Substitutions in a nanobody against a bacterial helix-turn-helix protein

The target is a helix-turn-helix domain-containing protein from Bacteria: MMPHPKKRAPTPEEVRAARSAAGMTQTEAAETVHMSMRAWQQWEGGERTMPPGLFELFMIKTGQWPVDNDSEDDGN

The starting nanobody, numbered sequentially rather than by an antibody scheme: EVKLVESGGGLVQPGGSLRLSCAASGFTVRRASMAWYRQTPGKQRDLVADISIIGTTKYGDSVKGRFTISRDNTKNTVYLQMNSLKPEDTAVYYCTASELILGGYFIEVDSWGQGTQVTVSS

All structures and binding effects described here, however plausible, are computed predictions and have not been measured.

Problem: In the binder's CDR3, G104 lightly brushes target P10, P52, F55, E56 and W65, while Y105 rests against target K7 and P52. What does G104K/Y105H do to the starting design?

Solution: Predicted affinity is far lower, so the starting design remains the running best. The model cannot place this variant reliably. A long lysine may not fit where glycine sits, and histidine may replace tyrosine poorly, but the two effects cannot be separated.

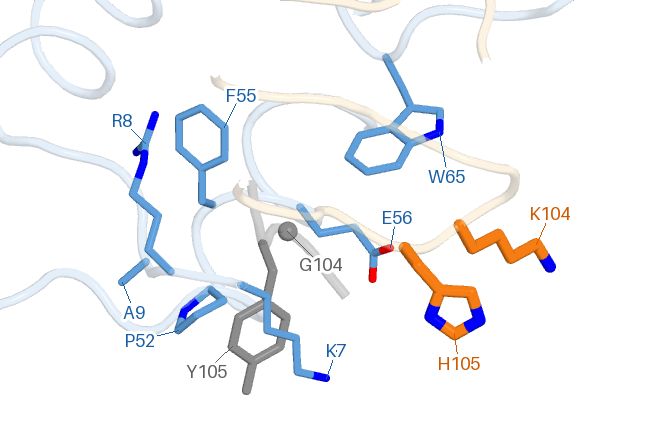
G104K/Y105H laid onto the earlier design's pose, with old side chains gray, new ones orange and target residues, including K7, P52, F55 and W65, blue. Here and below, any dashes link polar atoms that lie close in one sampled model; some don't hold up in repeat predictions, and the text doesn't count them.

Problem: Binder L100, in CDR3, lies against target F55, W65 and P66, whereas binder D110 has no lasting contact. How does L100F/D110A fare?

Solution: It underperforms in silico and is dropped. F100 meets the same target residues and A110 makes no steady contact, so the contacts do not explain the loss. The rigid ring may suit this hydrophobic patch less well, or the missing charge may matter.

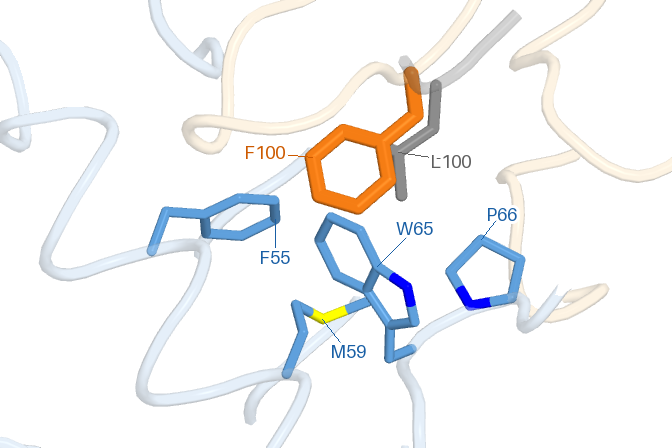
L100F with target F55, M59, W65 and P66.

Problem: Binder L102, in CDR3, leans on target W65, and binder Y105 on target K7 and P52. What follows from L102I/Y105P?

Solution: The pair is predicted to be severely damaging, and no dependable binding mode emerges. Proline is the likelier cause, since it removes the aromatic ring and restricts the backbone, although isoleucine is not tested alone.

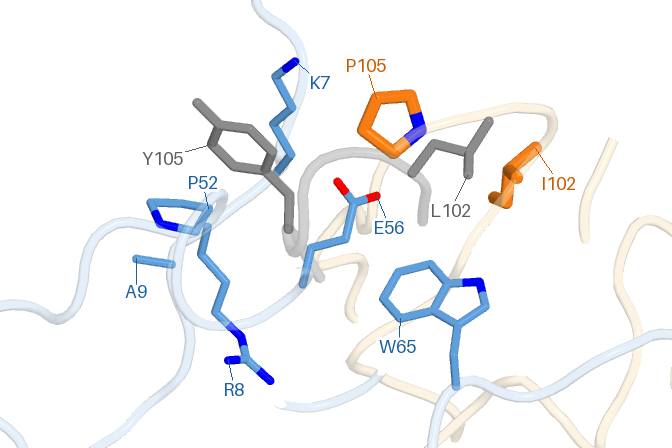
L102I/Y105P overlaid on the earlier design's pose, near target K7, P52, E56 and W65.

Problem: In CDR1, binder R30 contacts target P66 and V67 and hydrogen-bonds to the V67 backbone. In CDR3, binder G103 uses its backbone to hydrogen-bond with target G53 and E56. What is the effect of R30Y/G103Y?

Solution: This variant is less likely to bind, by the model, and its placement is uncertain. Tyrosine may fail to reproduce arginine's hydrogen bond, and a ring in place of glycine could strain the loop. Either might account for the result.

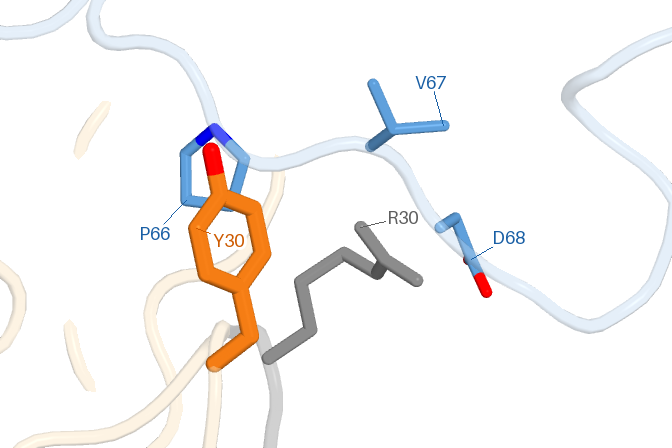
R30Y beside target P66, V67 and D68.

Problem: Binder T28, in CDR1, only grazes target D68, while binder Y105 lies along target K7 and P52. How does T28V/Y105K compare with the running best?

Solution: It is expected to reduce affinity sharply. The model settles on no convincing complex, but lysine at 105 would trade a flat ring for a positive charge beside target K7. That seems more costly than changing the peripheral threonine.

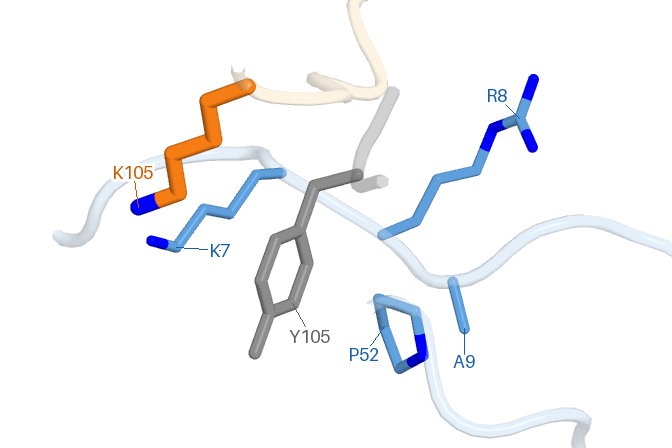
Y105K superimposed on the earlier design's pose, with target K7, R8, A9 and P52.

Problem: Binder G104 sits close to target P52, F55, E56 and W65, and binder I107, further along CDR3, touches target K7. What happens with G104A/I107L?

Solution: The variant underperforms badly in silico, with no trustworthy placement. Both substitutions are chemically mild. One possible reading is that position 104 has no room for even a methyl group, or needs a backbone shape peculiar to glycine, though I107L may contribute.

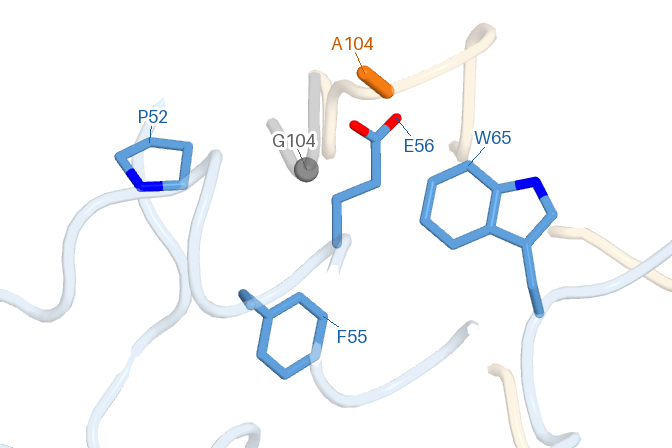
G104A set onto the earlier design's pose, among target P52, F55, E56 and W65.

Problem: The side chain of binder L102 rests on target W65. What does L102F do on its own?

Solution: It is predicted to be tolerated, with essentially no change, and the running best keeps leucine. F102 still lies against target W65. The ring finds no additional partner, which suggests that extra bulk here earns little.

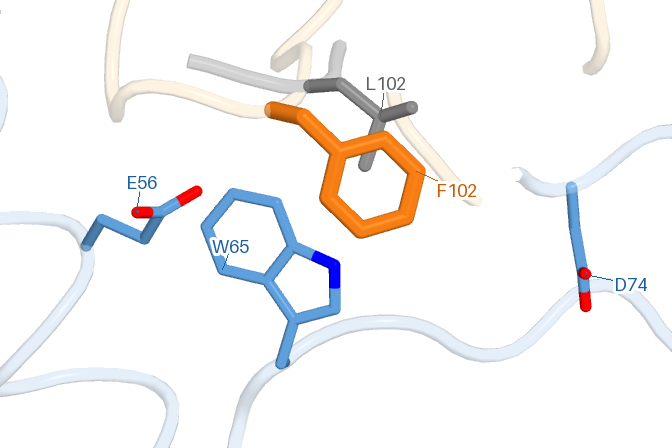
L102F with target E56, W65 and D74.

Problem: Binder S98, in CDR3, makes glancing contact with target R8, and binder G104 skims the surface around target F55. What comes of S98G/G104Y?

Solution: By the model, this variant is much less likely to bind, and its interface is unresolved. Lysine, alanine and tyrosine at 104 have each now accompanied a large loss. That points to a need for glycine, although every case includes a second substitution.

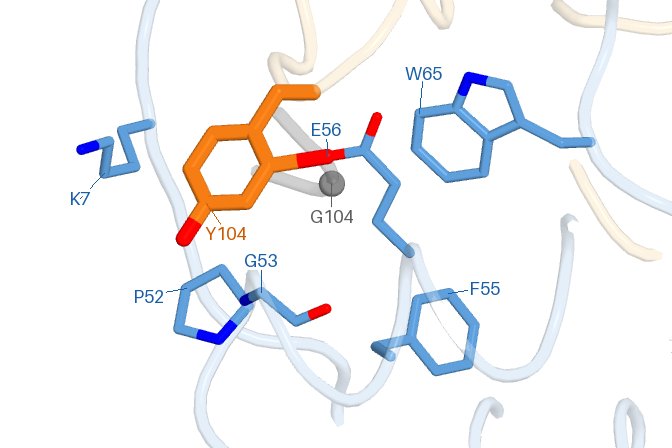
G104Y amid target K7, P52, G53, F55, E56 and W65.

Problem: Binder S33, in CDR1, has no stable contact with the target, and binder L102 sits against target W65. How does S33N/L102P fare?

Solution: The pair is expected to enhance affinity and becomes the running best. N33 just reaches target E14, while P102 lightly touches target E56 and W65. Proline may hold CDR3 in a suitable shape, and asparagine may offer the glutamate a polar partner, but neither can be credited alone.

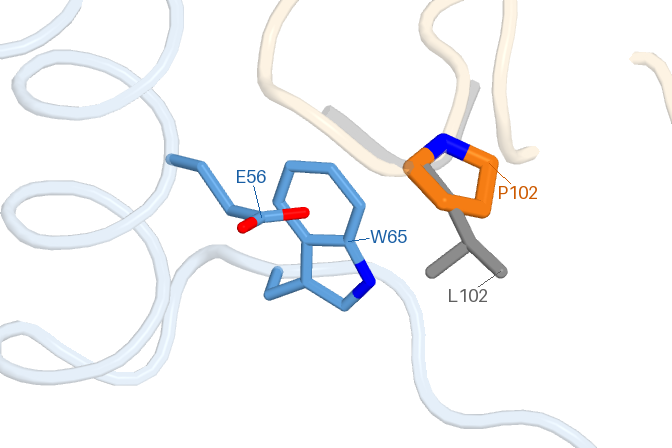
L102P next to target E56 and W65.

Problem: In CDR2, binder I54 contacts A21 on a target helix. What is the effect of I54V?

Solution: Predicted affinity is higher, and V54 joins N33 and P102 in the running best. The valine nestles against target A17, A21 and Q64, and binder I53 gains contact with target M59. A slightly shorter side chain probably lets CDR2 settle closer to this alanine-rich surface.

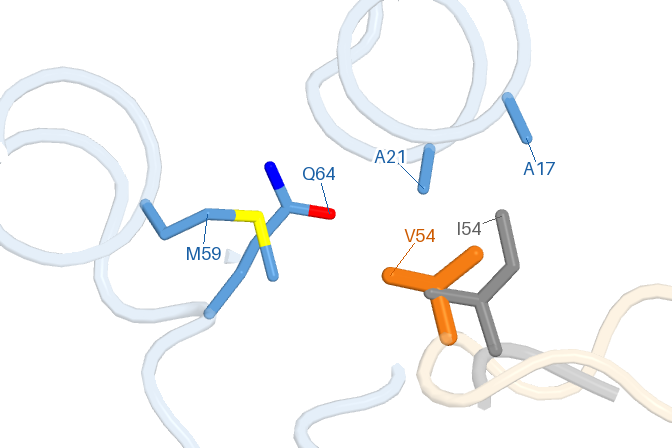
I54V with target A17, A21, M59 and Q64.

Problem: Binder R31, in CDR1, lies against target P66 and forms a salt bridge with target D68. In the running best, binder D110 also forms one, with target K6. What does R31Y/D110R do?

Solution: It is predicted to be highly damaging, and the model finds no reliable arrangement. The likely reason is lost charge pairing: tyrosine cannot form the salt bridge to target D68, and arginine would face the like charge of target K6. The share of each is unknown.

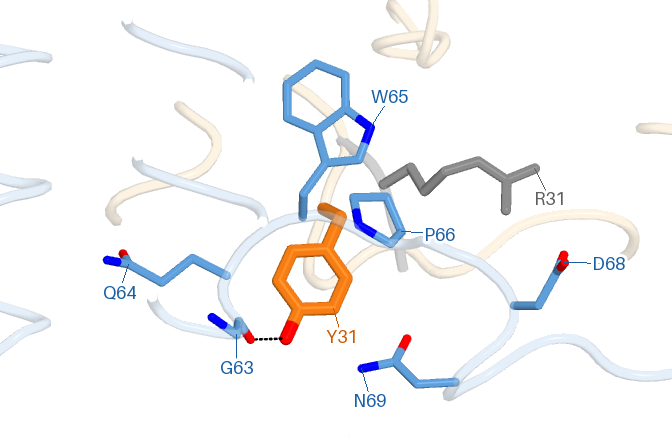
R31Y near target Q64, W65, P66 and D68.

Problem: Binder P102 grazes target E56 and W65. Binder F106, in CDR3, fits against target R8, P10, E14 and F55 and shares a backbone hydrogen bond with R8. What results from P102L/F106M?

Solution: Predicted affinity is much lower, and the binding mode is left in doubt. Leucine at 102 is compatible with a defined interface in the starting design, so suspicion falls mainly on flexible methionine replacing the ring. Giving up the proline may add to the cost.

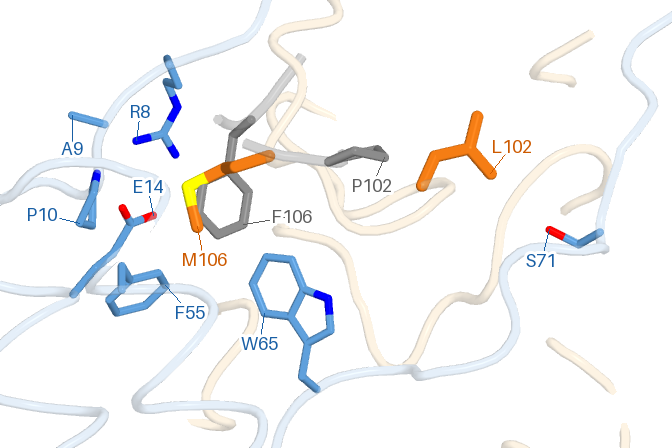
P102L/F106M with target R8, P10, E14, F55 and W65.

Problem: Binder Y105 covers target K7 and P52, and its neighbour F106 reaches target R8, P10, E14 and F55. How does Y105G/F106L compare?

Solution: It underperforms by a wide margin in silico. G105 only brushes target R8 and P52, while L106 keeps the backbone hydrogen bond but loses target F55. Binder I107 gains target P5, and binder I53 loses target M59. Removing both rings probably strips away much of the loop's close packing.

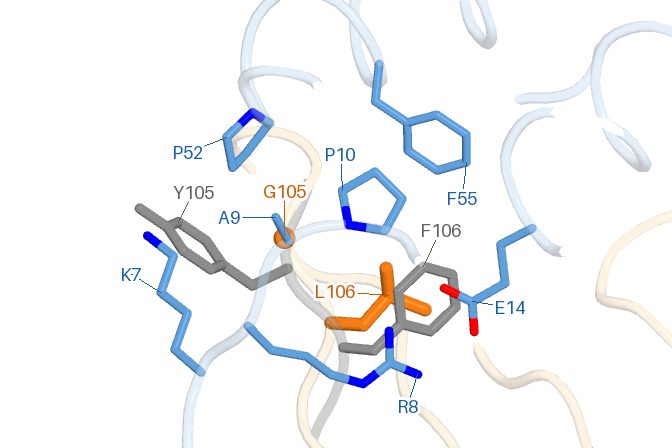
Y105G/F106L with target K7, R8, P10, E14, P52 and F55.

Problem: Binder T28 now has no persistent target contact, and binder L100 occupies the patch formed by target F55, W65 and P66. What happens with T28S/L100I?

Solution: This variant outperforms the running best in silico, and both substitutions are carried forward. I100 touches the same patch and S28 has no steady partner, so the contacts leave the gain unexplained. Isoleucine's branching may fit the patch or steady the loop better, but its effect is not isolated.

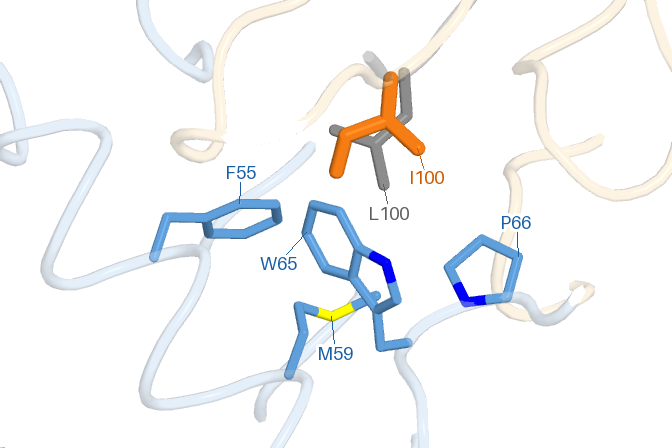
L100I against target F55, M59, W65 and P66.

Problem: The backbone of binder G103 hydrogen-bonds to target E56 and to the backbone of target G53. What is the effect of G103L?

Solution: The substitution is expected to reduce affinity, so glycine stays. L103 keeps the bond to target G53, but the bond to target E56 passes to binder G104, and binder V54 loses contact with target A18. The added side chain seems to shift the loop without gaining any packing of its own.

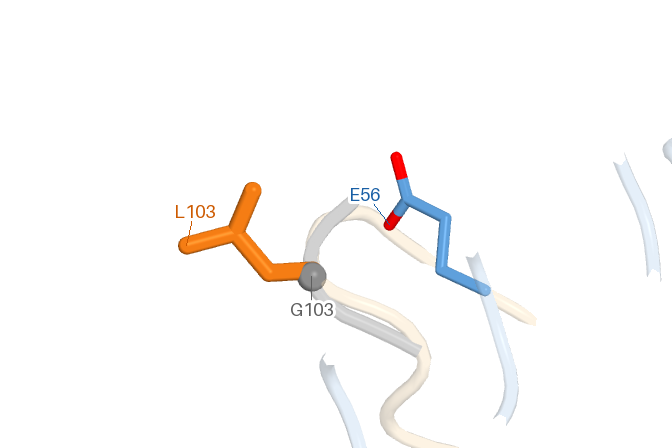
G103L beside target E56.

Problem: Binder R30 hydrogen-bonds to the backbone of target V67, and binder I107 now lies against target P5 and K7. How does R30K/I107E fare?

Solution: It is less likely to bind, by the model, and is set aside. K30 lacks the hydrogen bond and only skims target P66, V67 and D68, while E107 makes faint contact with target P5 and K6. Keeping a positive charge may not replace arginine's geometry, and an acid near lysines may not replace nonpolar packing.

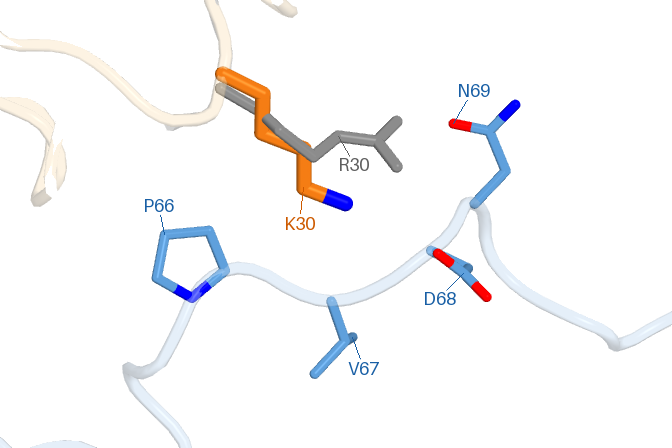
R30K with target P66, V67, D68 and N69.

Problem: Binder F106 sets its ring among target R8, P10, E14 and F55, with its backbone bonded to R8. What does F106V do alone?

Solution: It is predicted to be strongly damaging. V106 retains the backbone bond and its other neighbours but no longer reaches target F55. Binder R30 and N33 lose their hydrogen bonds to target V67 and E14, and binder I53 trades target M59 for P66. Binder E108 gains packing against target R8 but nears the like charge of target E14. This lone substitution suggests that the ring helps seat the whole interface, consistent with the methionine and leucine variants.

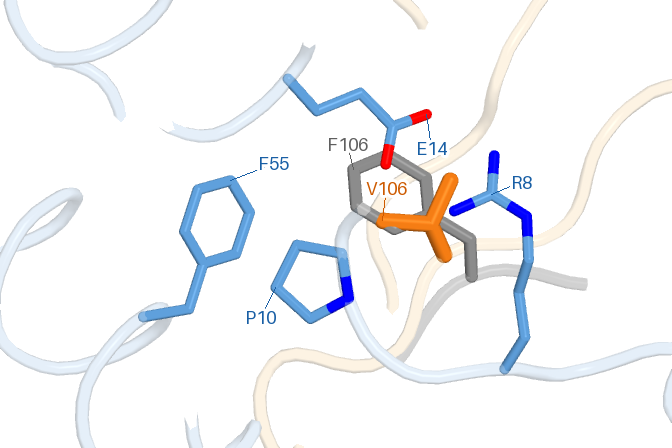
F106V among target R8, P10, E14 and F55.

The best design overall carries T28S/S33N/I54V/L100I/L102P, with a confidently modelled interface and far higher predicted affinity than the start.

Its sequence is: EVKLVESGGGLVQPGGSLRLSCAASGFSVRRANMAWYRQTPGKQRDLVADISIVGTTKYGDSVKGRFTISRDNTKNTVYLQMNSLKPEDTAVYYCTASEIIPGGYFIEVDSWGQGTQVTVSS

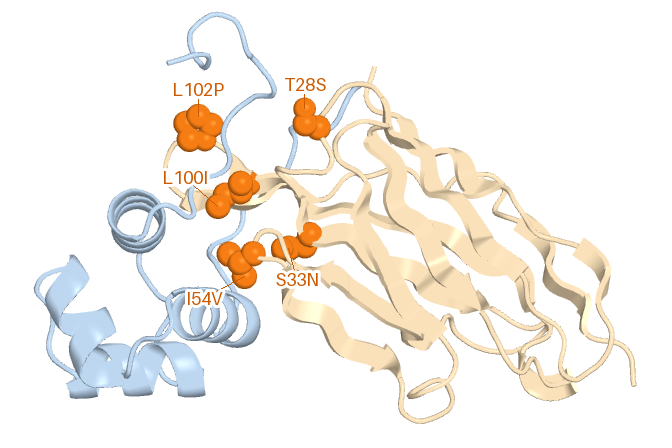
The whole final complex, with the target pale blue, the binder pale orange and side chains that differ from the start as orange spheres.

The predictions favor a binder whose CDR3 covers the target's nonpolar surface around P10, P52, F55, W65 and P66. The clearest preference is phenylalanine at binder position 106, which reaches target F55 where leucine and valine do not. Glycine is preferred at 103, where the backbone supplies the hydrogen bonds. Paired substitutions also support glycine at 104, tyrosine at 105 and isoleucine at 100 and 107. Position 102 is more permissive, with proline favored in combination with binder N33.

In CDR2, the predictions favor a compact valine at 54 against target A17, A18 and A21, with binder I53 on target M59. Polar contacts complete the modelled interface. Binder R31, K58 and E108 form salt bridges with target D68, E13 and R8, respectively, while binder R30, N33 and S98 hydrogen-bond to target V67, E14 and R8.

By the model, the changes to avoid are adding side chains to the two CDR3 glycines, replacing the aromatic residues at binder positions 105 and 106, giving up the CDR1 arginines, and placing positive charge beside target K6 and K7.